Designing a minibinder against MGME1

How can a small helical protein complement a surface where greasy phenylalanine, leucine and proline side chains lie among glutamines and positively charged groups? Covering the nonpolar parts is generally favorable, but polar groups that lose their water need new partners. This site belongs to the mitochondrial exonuclease MGME1 (UniProt Q9BQP7).

Target sequence: VPQNWFPIFNPERSDKPNASDPSVPLKIPLQRNVIPSVTRVLQQTMTKQQVFLLERWKQRMILELGEDGFKEYTSNVFLQGKRFHEALESILSPQETLKERDENLLKSGYIESVQHILKDVSGVRALESAVQHETLNYIGLLDCVAEYQGKLCVIDWKTSEKPKPFIQSTFDNPLQVVAYMGAMNHDTNYSFQVQCGLIVVAYKDGSPAHPHFMDAELCSQYWTKWLLRLEEYTEKKKNQ

Starting binder: SPERLEEIIRKLEEAVKLFEEGKIEEALDILWEVLAELLELIEETGDPELYEILLRVMDALDLIDYGRPEEAIRILEEAIRRLEELIE

The predicted pose of the binder on its target:
Amino acid sequence: VPQNWFPIFNPERSDKPNASDPSVPLKIPLQRNVIPSVTRVLQQTMTKQQVFLLERWKQRMILELGEDGFKEYTSNVFLQGKRFHEALESILSPQETLKERDENLLKSGYIESVQHILKDVSGVRALESAVQHETLNYIGLLDCVAEYQGKLCVIDWKTSEKPKPFIQSTFDNPLQVVAYMGAMNHDTNYSFQVQCGLIVVAYKDGSPAHPHFMDAELCSQYWTKWLLRLEEYTEKKKNQ
Amino acid sequence: SPERLEEIIRKLEEAVKLFEEGKIEEALDILWEVLAELLELIEETGDPELYEILLRVMDALDLIDYGRPEEAIRILEEAIRRLEELIE
């Protein structure tokens, strides 16, 4: 149980925005700060099993590919993820058409993988937008806020080379989603709140992506876990 | 300690039961707890049999994600038997 509990939802805000919806999705710029990012907090507070799995994976890859091959592989995976997010931001932007996009972005297996999800996404409210929680002192950059099957969600897009049909296999992704959600719901740059989350895992071979919907109750459960990770991070930094 | 190994066995038996009942997510939650407990015991004892068992549980997790739950269950049942042998 975290000692510094704070609510994920803001009762002073509506999850049903009025006719004043922006015609262009919000894109709040990320400001350089001394406060930690969501991903920094999660990286610095990895569980024992997460550390073990990562280190074992690294050693096996290095044995297979060599150190230089591993560096090239990881650089390529990072580039593919970046291009995937760029493609999604472009696709979801109301100001662009597919003809204005680089055709190489559209030919990605990852983009094919998410097509069935994208048909259920509408009402995009934010894309690649900064969030800040001034009370809990963390920042983030969320991928997307939009309606999925009629529910307003913080949506996080992930690539994966192996299937992740269960949310338990997505490691810290649920914590990332709720951390962005909690920050957004209390950030003065936003006039509305979001109570649901969605993790979408896309596959390089174009196989149908796995959506992991998180209703308000599940978000609250993961929010408690996020607060514990943030508390752990803060205590570590006090002792340094 | 025999008590910690017995608790791991109980958790693995519960996970197998949950997999058989189709309660996959609850079973996965338990398997992640088992991984953490096995890692702690391996750190304390250096027992290579516990490390082998850890790798089998990881194989089962992968098999579940690939849609092969019957194979995962068989591996977990083998892990239980190997843990029981450590207790005598």

All structures and binding changes here are computed predictions, not laboratory observations. Replacements are always in the binder, and each design is built from and compared with the baseline, the best design so far.

Problem: What does p.Glu25Asp + p.Ala36Glu do to the starting binder?

Solution: It gives a predicted loss. Both positions lie in binder helix 2. The shorter Asp25 still rests against target Gln168, while Glu36 only grazes target Gln49, which alanine sat against. Either replacement could be responsible.

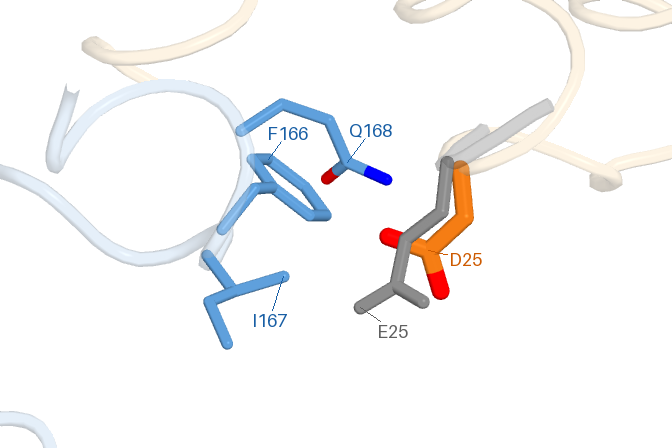
Close-up of p.Glu25Asp, with the old side chain gray, the new one orange, and target Phe166, Ile167 and Gln168 blue. In every panel, a dashed line is a polar contact in that particular model; some don't hold up in repeat predictions, and the text doesn't count them.

Problem: How does p.Glu25Gln + p.Ala36Glu fare?

Solution: It ranks slightly lower. Neutral Gln25 retains glutamate's length and its contact with target Gln168. Glu36 again largely loses target Gln49, although binder Leu35 now settles against that residue.

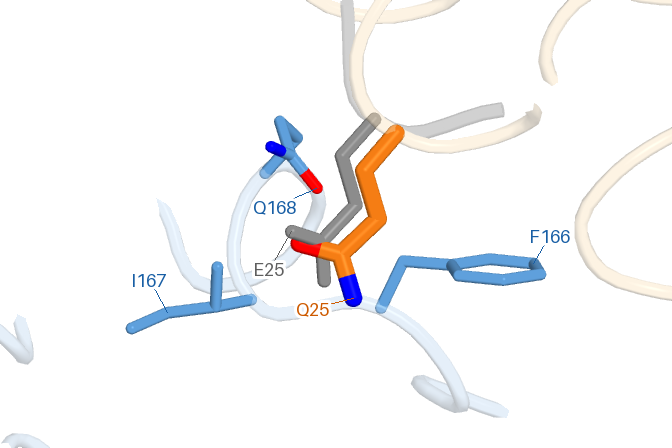
Replacement p.Glu25Gln beside target Phe166, Ile167 and Gln168.

Problem: What follows from p.Glu25Ser + p.Ala36Glu?

Solution: The pair is predicted to be harmless, and the baseline stays. Ser25 trades glutamate's packing for hydrogen bonding to target Gln168, while Glu36 hardly reaches target Gln49. Since the aspartate and glutamine designs also carry Glu36, this hydrogen bonding may explain why serine fares better than they do.

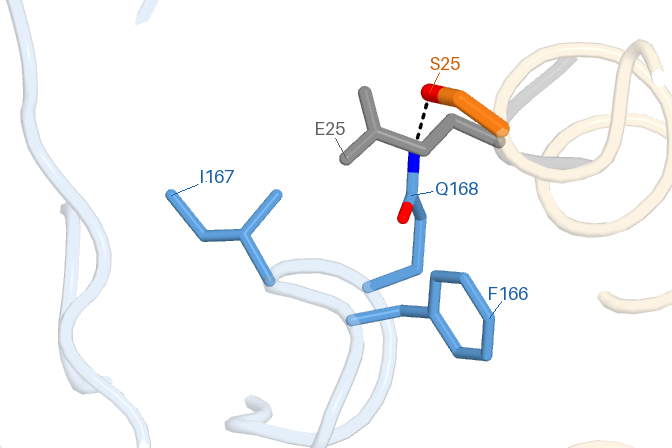
Replacement p.Glu25Ser beside target Phe166, Ile167 and Gln168.

Problem: Where does p.Ala36Glu + p.Leu54Ile + p.Leu55Ile rank?

Solution: About level, so it is not kept. In binder helix 3, Ile54 meets target Phe52 and Ile55 meets target Arg56, as the leucines did. Glu36 withdraws from target Gln49, perhaps offset by binder Leu35 packing there and binder Tyr51 hydrogen bonding to target Arg56.

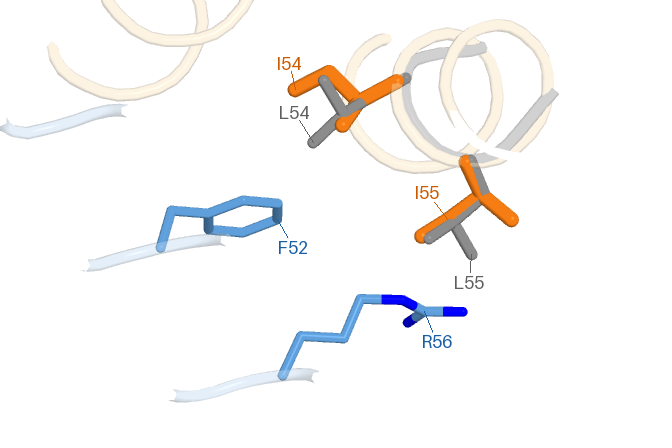
Replacements p.Leu54Ile + p.Leu55Ile with target Phe52 and Arg56.

Problem: What is the effect of p.Leu35Met + p.Met58Ile?

Solution: A predicted gain, making this the baseline. In helix 2, Leu35 only brushed target Gln49, whereas the longer, flexible Met35 lies against target Gln49 and Leu53. In helix 3, Ile58 keeps methionine's contacts with target Phe52 and Leu53 but gives up target Arg56. Better coverage of the nonpolar patch is a plausible reason, though neither replacement is tested alone.

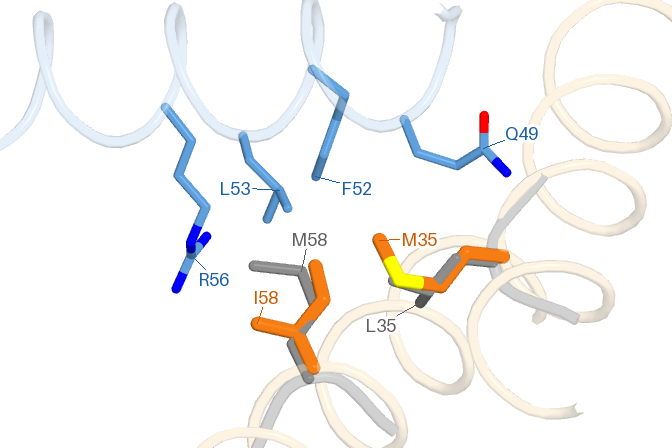
Replacements p.Leu35Met + p.Met58Ile with target Gln49, Phe52, Leu53 and Arg56.

Problem: How does p.Ala36Glu + p.Leu39Ile compare with this baseline?

Solution: It ranks about the same and is set aside. Here Glu36 maintains alanine's contact with target Gln49. Further along helix 2, Ile39 covers target Lys48, Gln49 and Phe52 just as its isomer leucine did.

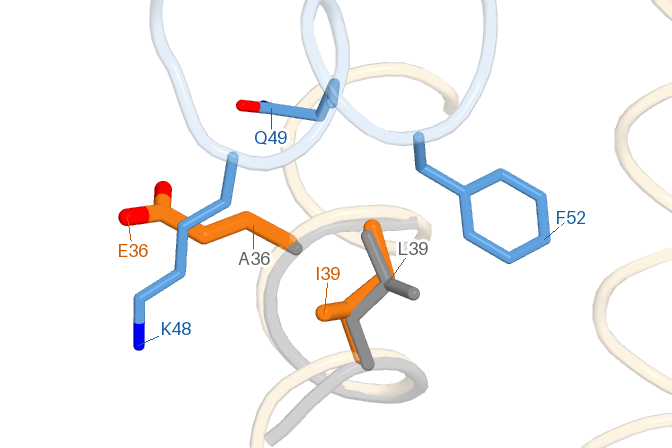
Replacements p.Ala36Glu + p.Leu39Ile with target Lys48, Gln49 and Phe52.

Problem: What happens with p.Met35Leu + p.Ala36Met + p.Ile58Met?

Solution: The design is less likely to bind, by the model. Leu35 loses target Leu53 and scarcely meets target Gln49, while Met58 still touches target Phe52 and Leu53. Met36 adds target Lys48 to alanine's contact with target Gln49, apparently too little to make up for undoing the earlier pair.

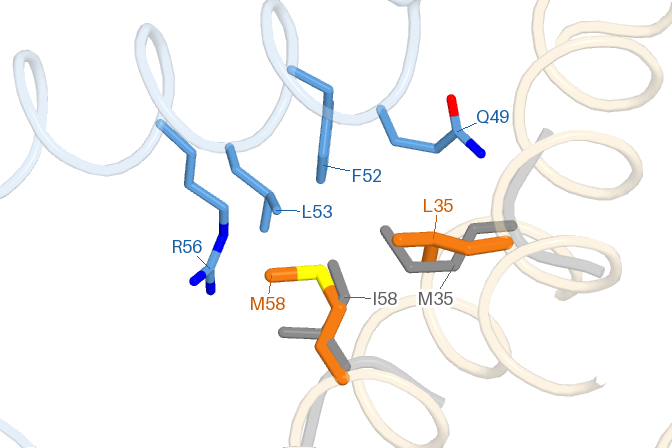
Replacements p.Met35Leu + p.Ile58Met with target Gln49, Phe52, Leu53 and Arg56.

Problem: How does p.Trp32His + p.Leu55Trp + p.Asp65Phe fare?

Solution: It brings a large predicted loss. In the baseline, Trp32 of helix 2 spans target Gln49, Leu53 and Phe171, with a backbone hydrogen bond to that glutamine. In helix 3, Leu55 meets target Arg56, and Asp65 touches target Pro165 and hydrogen bonds to target Ser169. The altered binder cannot be placed reliably, so its contacts are unknown. A smaller ring at 32, extra bulk at 55 or lost polarity at 65 could each contribute.

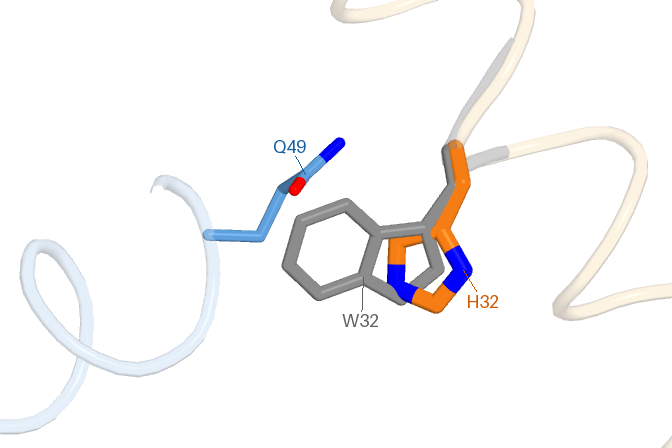
Replacement p.Trp32His near target Gln49, with the old binder laid onto the new pose.

Problem: What does p.Leu61Met do?

Solution: It is predicted to be helpful and joins the baseline. Neither side chain at this helix 3 position touches the target consistently, so direct contacts do not explain the result. The effect may be indirect: binder Glu25 now reaches target Phe166, and binder Trp32 hydrogen bonds to the backbone of target Gln168.

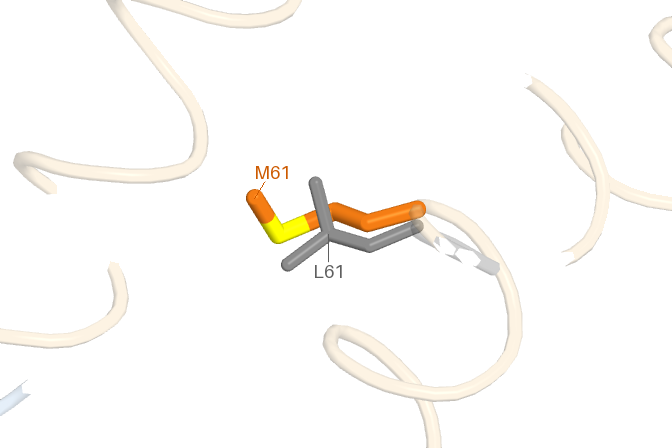
Replacement p.Leu61Met, with no target residue near enough to draw.

Problem: Where does p.Leu55Ile rank on its own?

Solution: Roughly level with the baseline, which stands. Both isomers lie against target Phe52 and Arg56, suggesting that either branching pattern fits. A salt bridge appears between binder Asp65 and target Lys162 without evident benefit.

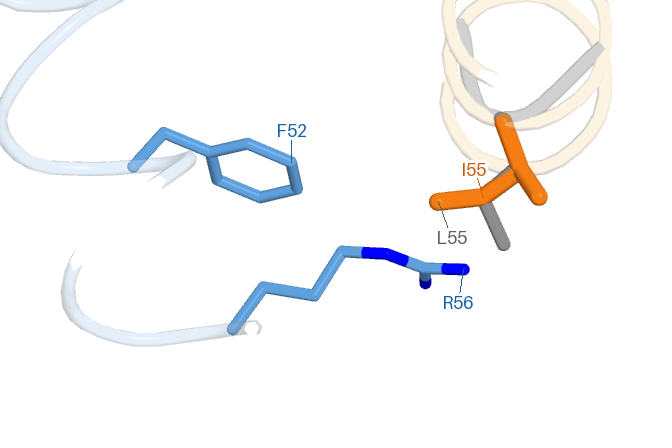
Replacement p.Leu55Ile with target Phe52 and Arg56.

Problem: What does p.Ala36Glu do alone?

Solution: It is predicted to be harmless but is not adopted. Glutamate rests on target Gln49 as alanine does, and its charge forms no salt bridge with the target.

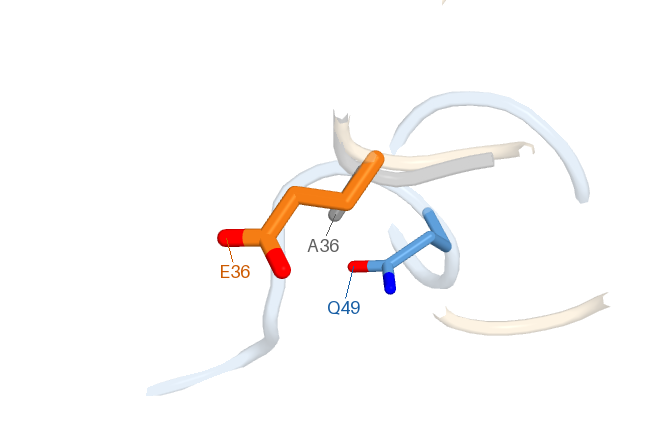
Replacement p.Ala36Glu beside target Gln49.

Problem: What is the effect of p.Asp65Asn?

Solution: Predicted binding hardly changes, and aspartate stays. Asn65 preserves the contact with target Pro165 and the hydrogen bond to target Ser169, so the charge seems dispensable. Elsewhere, binder Asp29 loses its hydrogen bond to target Gln168.

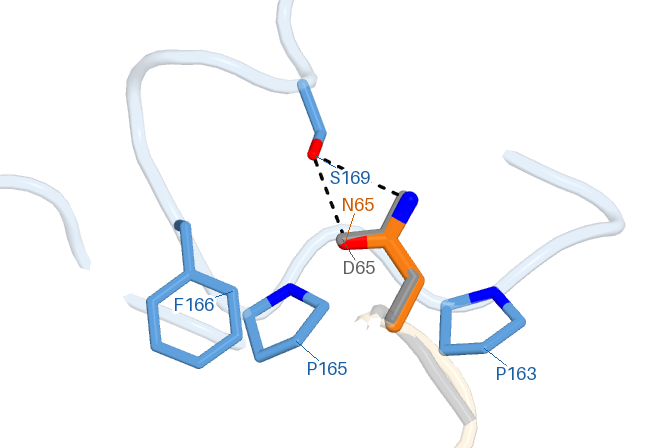
Replacement p.Asp65Asn with target Pro163, Pro165, Phe166 and Ser169.

Problem: How does p.Ile58Val + p.Tyr66Glu compare?

Solution: It is about as likely to bind, by the model, and is not carried forward. The smaller Val58 keeps target Leu53 but loses target Phe52. Later in helix 3, Glu66 only skims target Pro163, which tyrosine lay against. The thinner contacts do not explain the unchanged ranking.

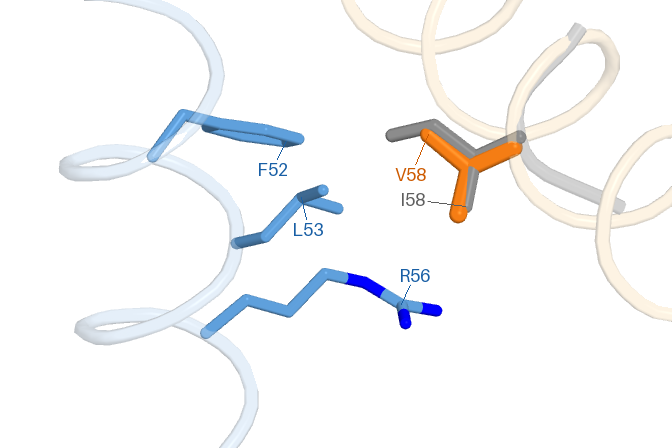
Replacement p.Ile58Val with target Phe52, Leu53 and Arg56.

Problem: What follows from p.Ala36Glu + p.Tyr66Glu?

Solution: No appreciable predicted change, so the baseline holds. Position 36 stays against target Gln49, while Glu66 again nearly loses target Pro163. The tyrosine ring's contact with that proline therefore appears to contribute little.

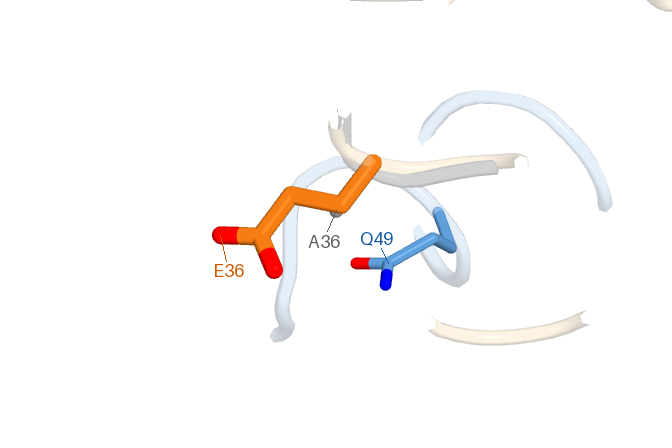
Replacement p.Ala36Glu next to target Gln49.

Problem: What happens with p.Leu39Ile + p.Leu55Ile + p.Met61Trp?

Solution: It ranks higher and becomes the baseline. Ile39 and Ile55 retain the leucines' contacts around target Phe52. Where Met61 had no lasting contact, Trp61 lies against target Gln168 and hydrogen bonds to target Ser169, as suits a broad ring bearing an NH group. Binder Trp32 gains target Gln50 but loses its hydrogen bond to the backbone of target Gln168. Trp61 is a plausible source of the gain, given the neutral results with these isoleucines earlier, but no design isolates it.

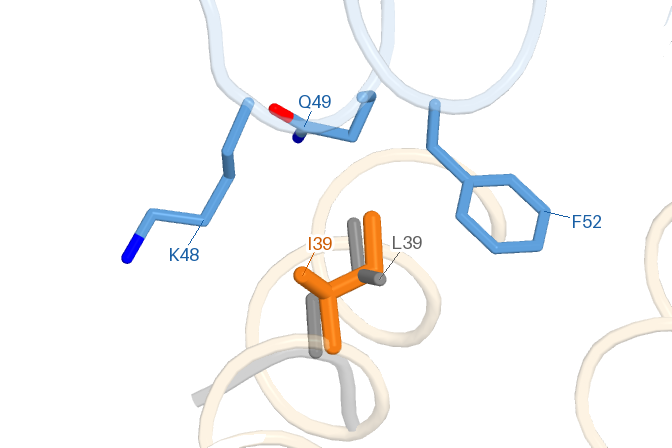
Replacement p.Leu39Ile with target Lys48, Gln49 and Phe52.

The best design overall carries p.Leu35Met + p.Leu39Ile + p.Leu55Ile + p.Met58Ile + p.Leu61Trp, a large predicted gain over the start.

Final binder: SPERLEEIIRKLEEAVKLFEEGKIEEALDILWEVMAELIELIEETGDPELYEILIRVIDAWDLIDYGRPEEAIRILEEAIRRLEELIE

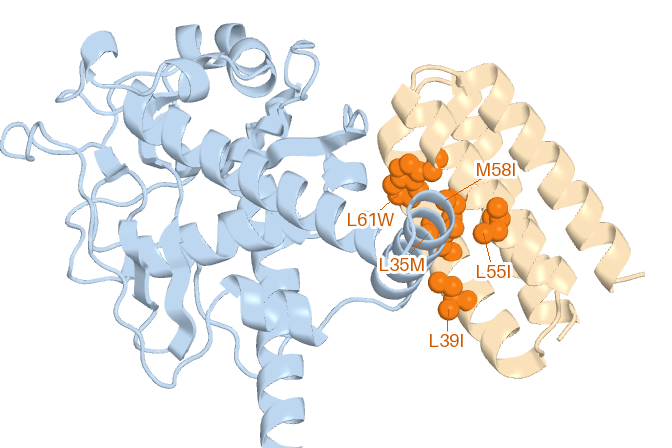
The final complex, with the target pale blue, the binder pale orange and side chains that differ from the start as orange spheres.

For this target, the predictions favor nonpolar cover over the helix bearing target Phe52 and Leu53. The binder supplies it with Trp32, Met35 paired with Ile58, and leucine or isoleucine at 39, 54 and 55. Around target Phe166, Gln168 and Ser169, they favor packing mixed with hydrogen bonding: aliphatic binder residues at 24, 28 and 64 (never varied), tryptophan at 61, and aspartate or asparagine at 65. Binder Glu40 and Asp62, also unvaried, form modelled salt bridges with target Lys48 and Lys162, respectively.

Glutamate at binder position 36 or 66 offers no predicted advantage. The predictions disfavor aspartate or, slightly, glutamine at 25 alongside Glu36, and reverting 35 and 58 alongside Met36. Above all, they disfavor replacing Trp32 with histidine while placing bulky aromatics at 55 and 65.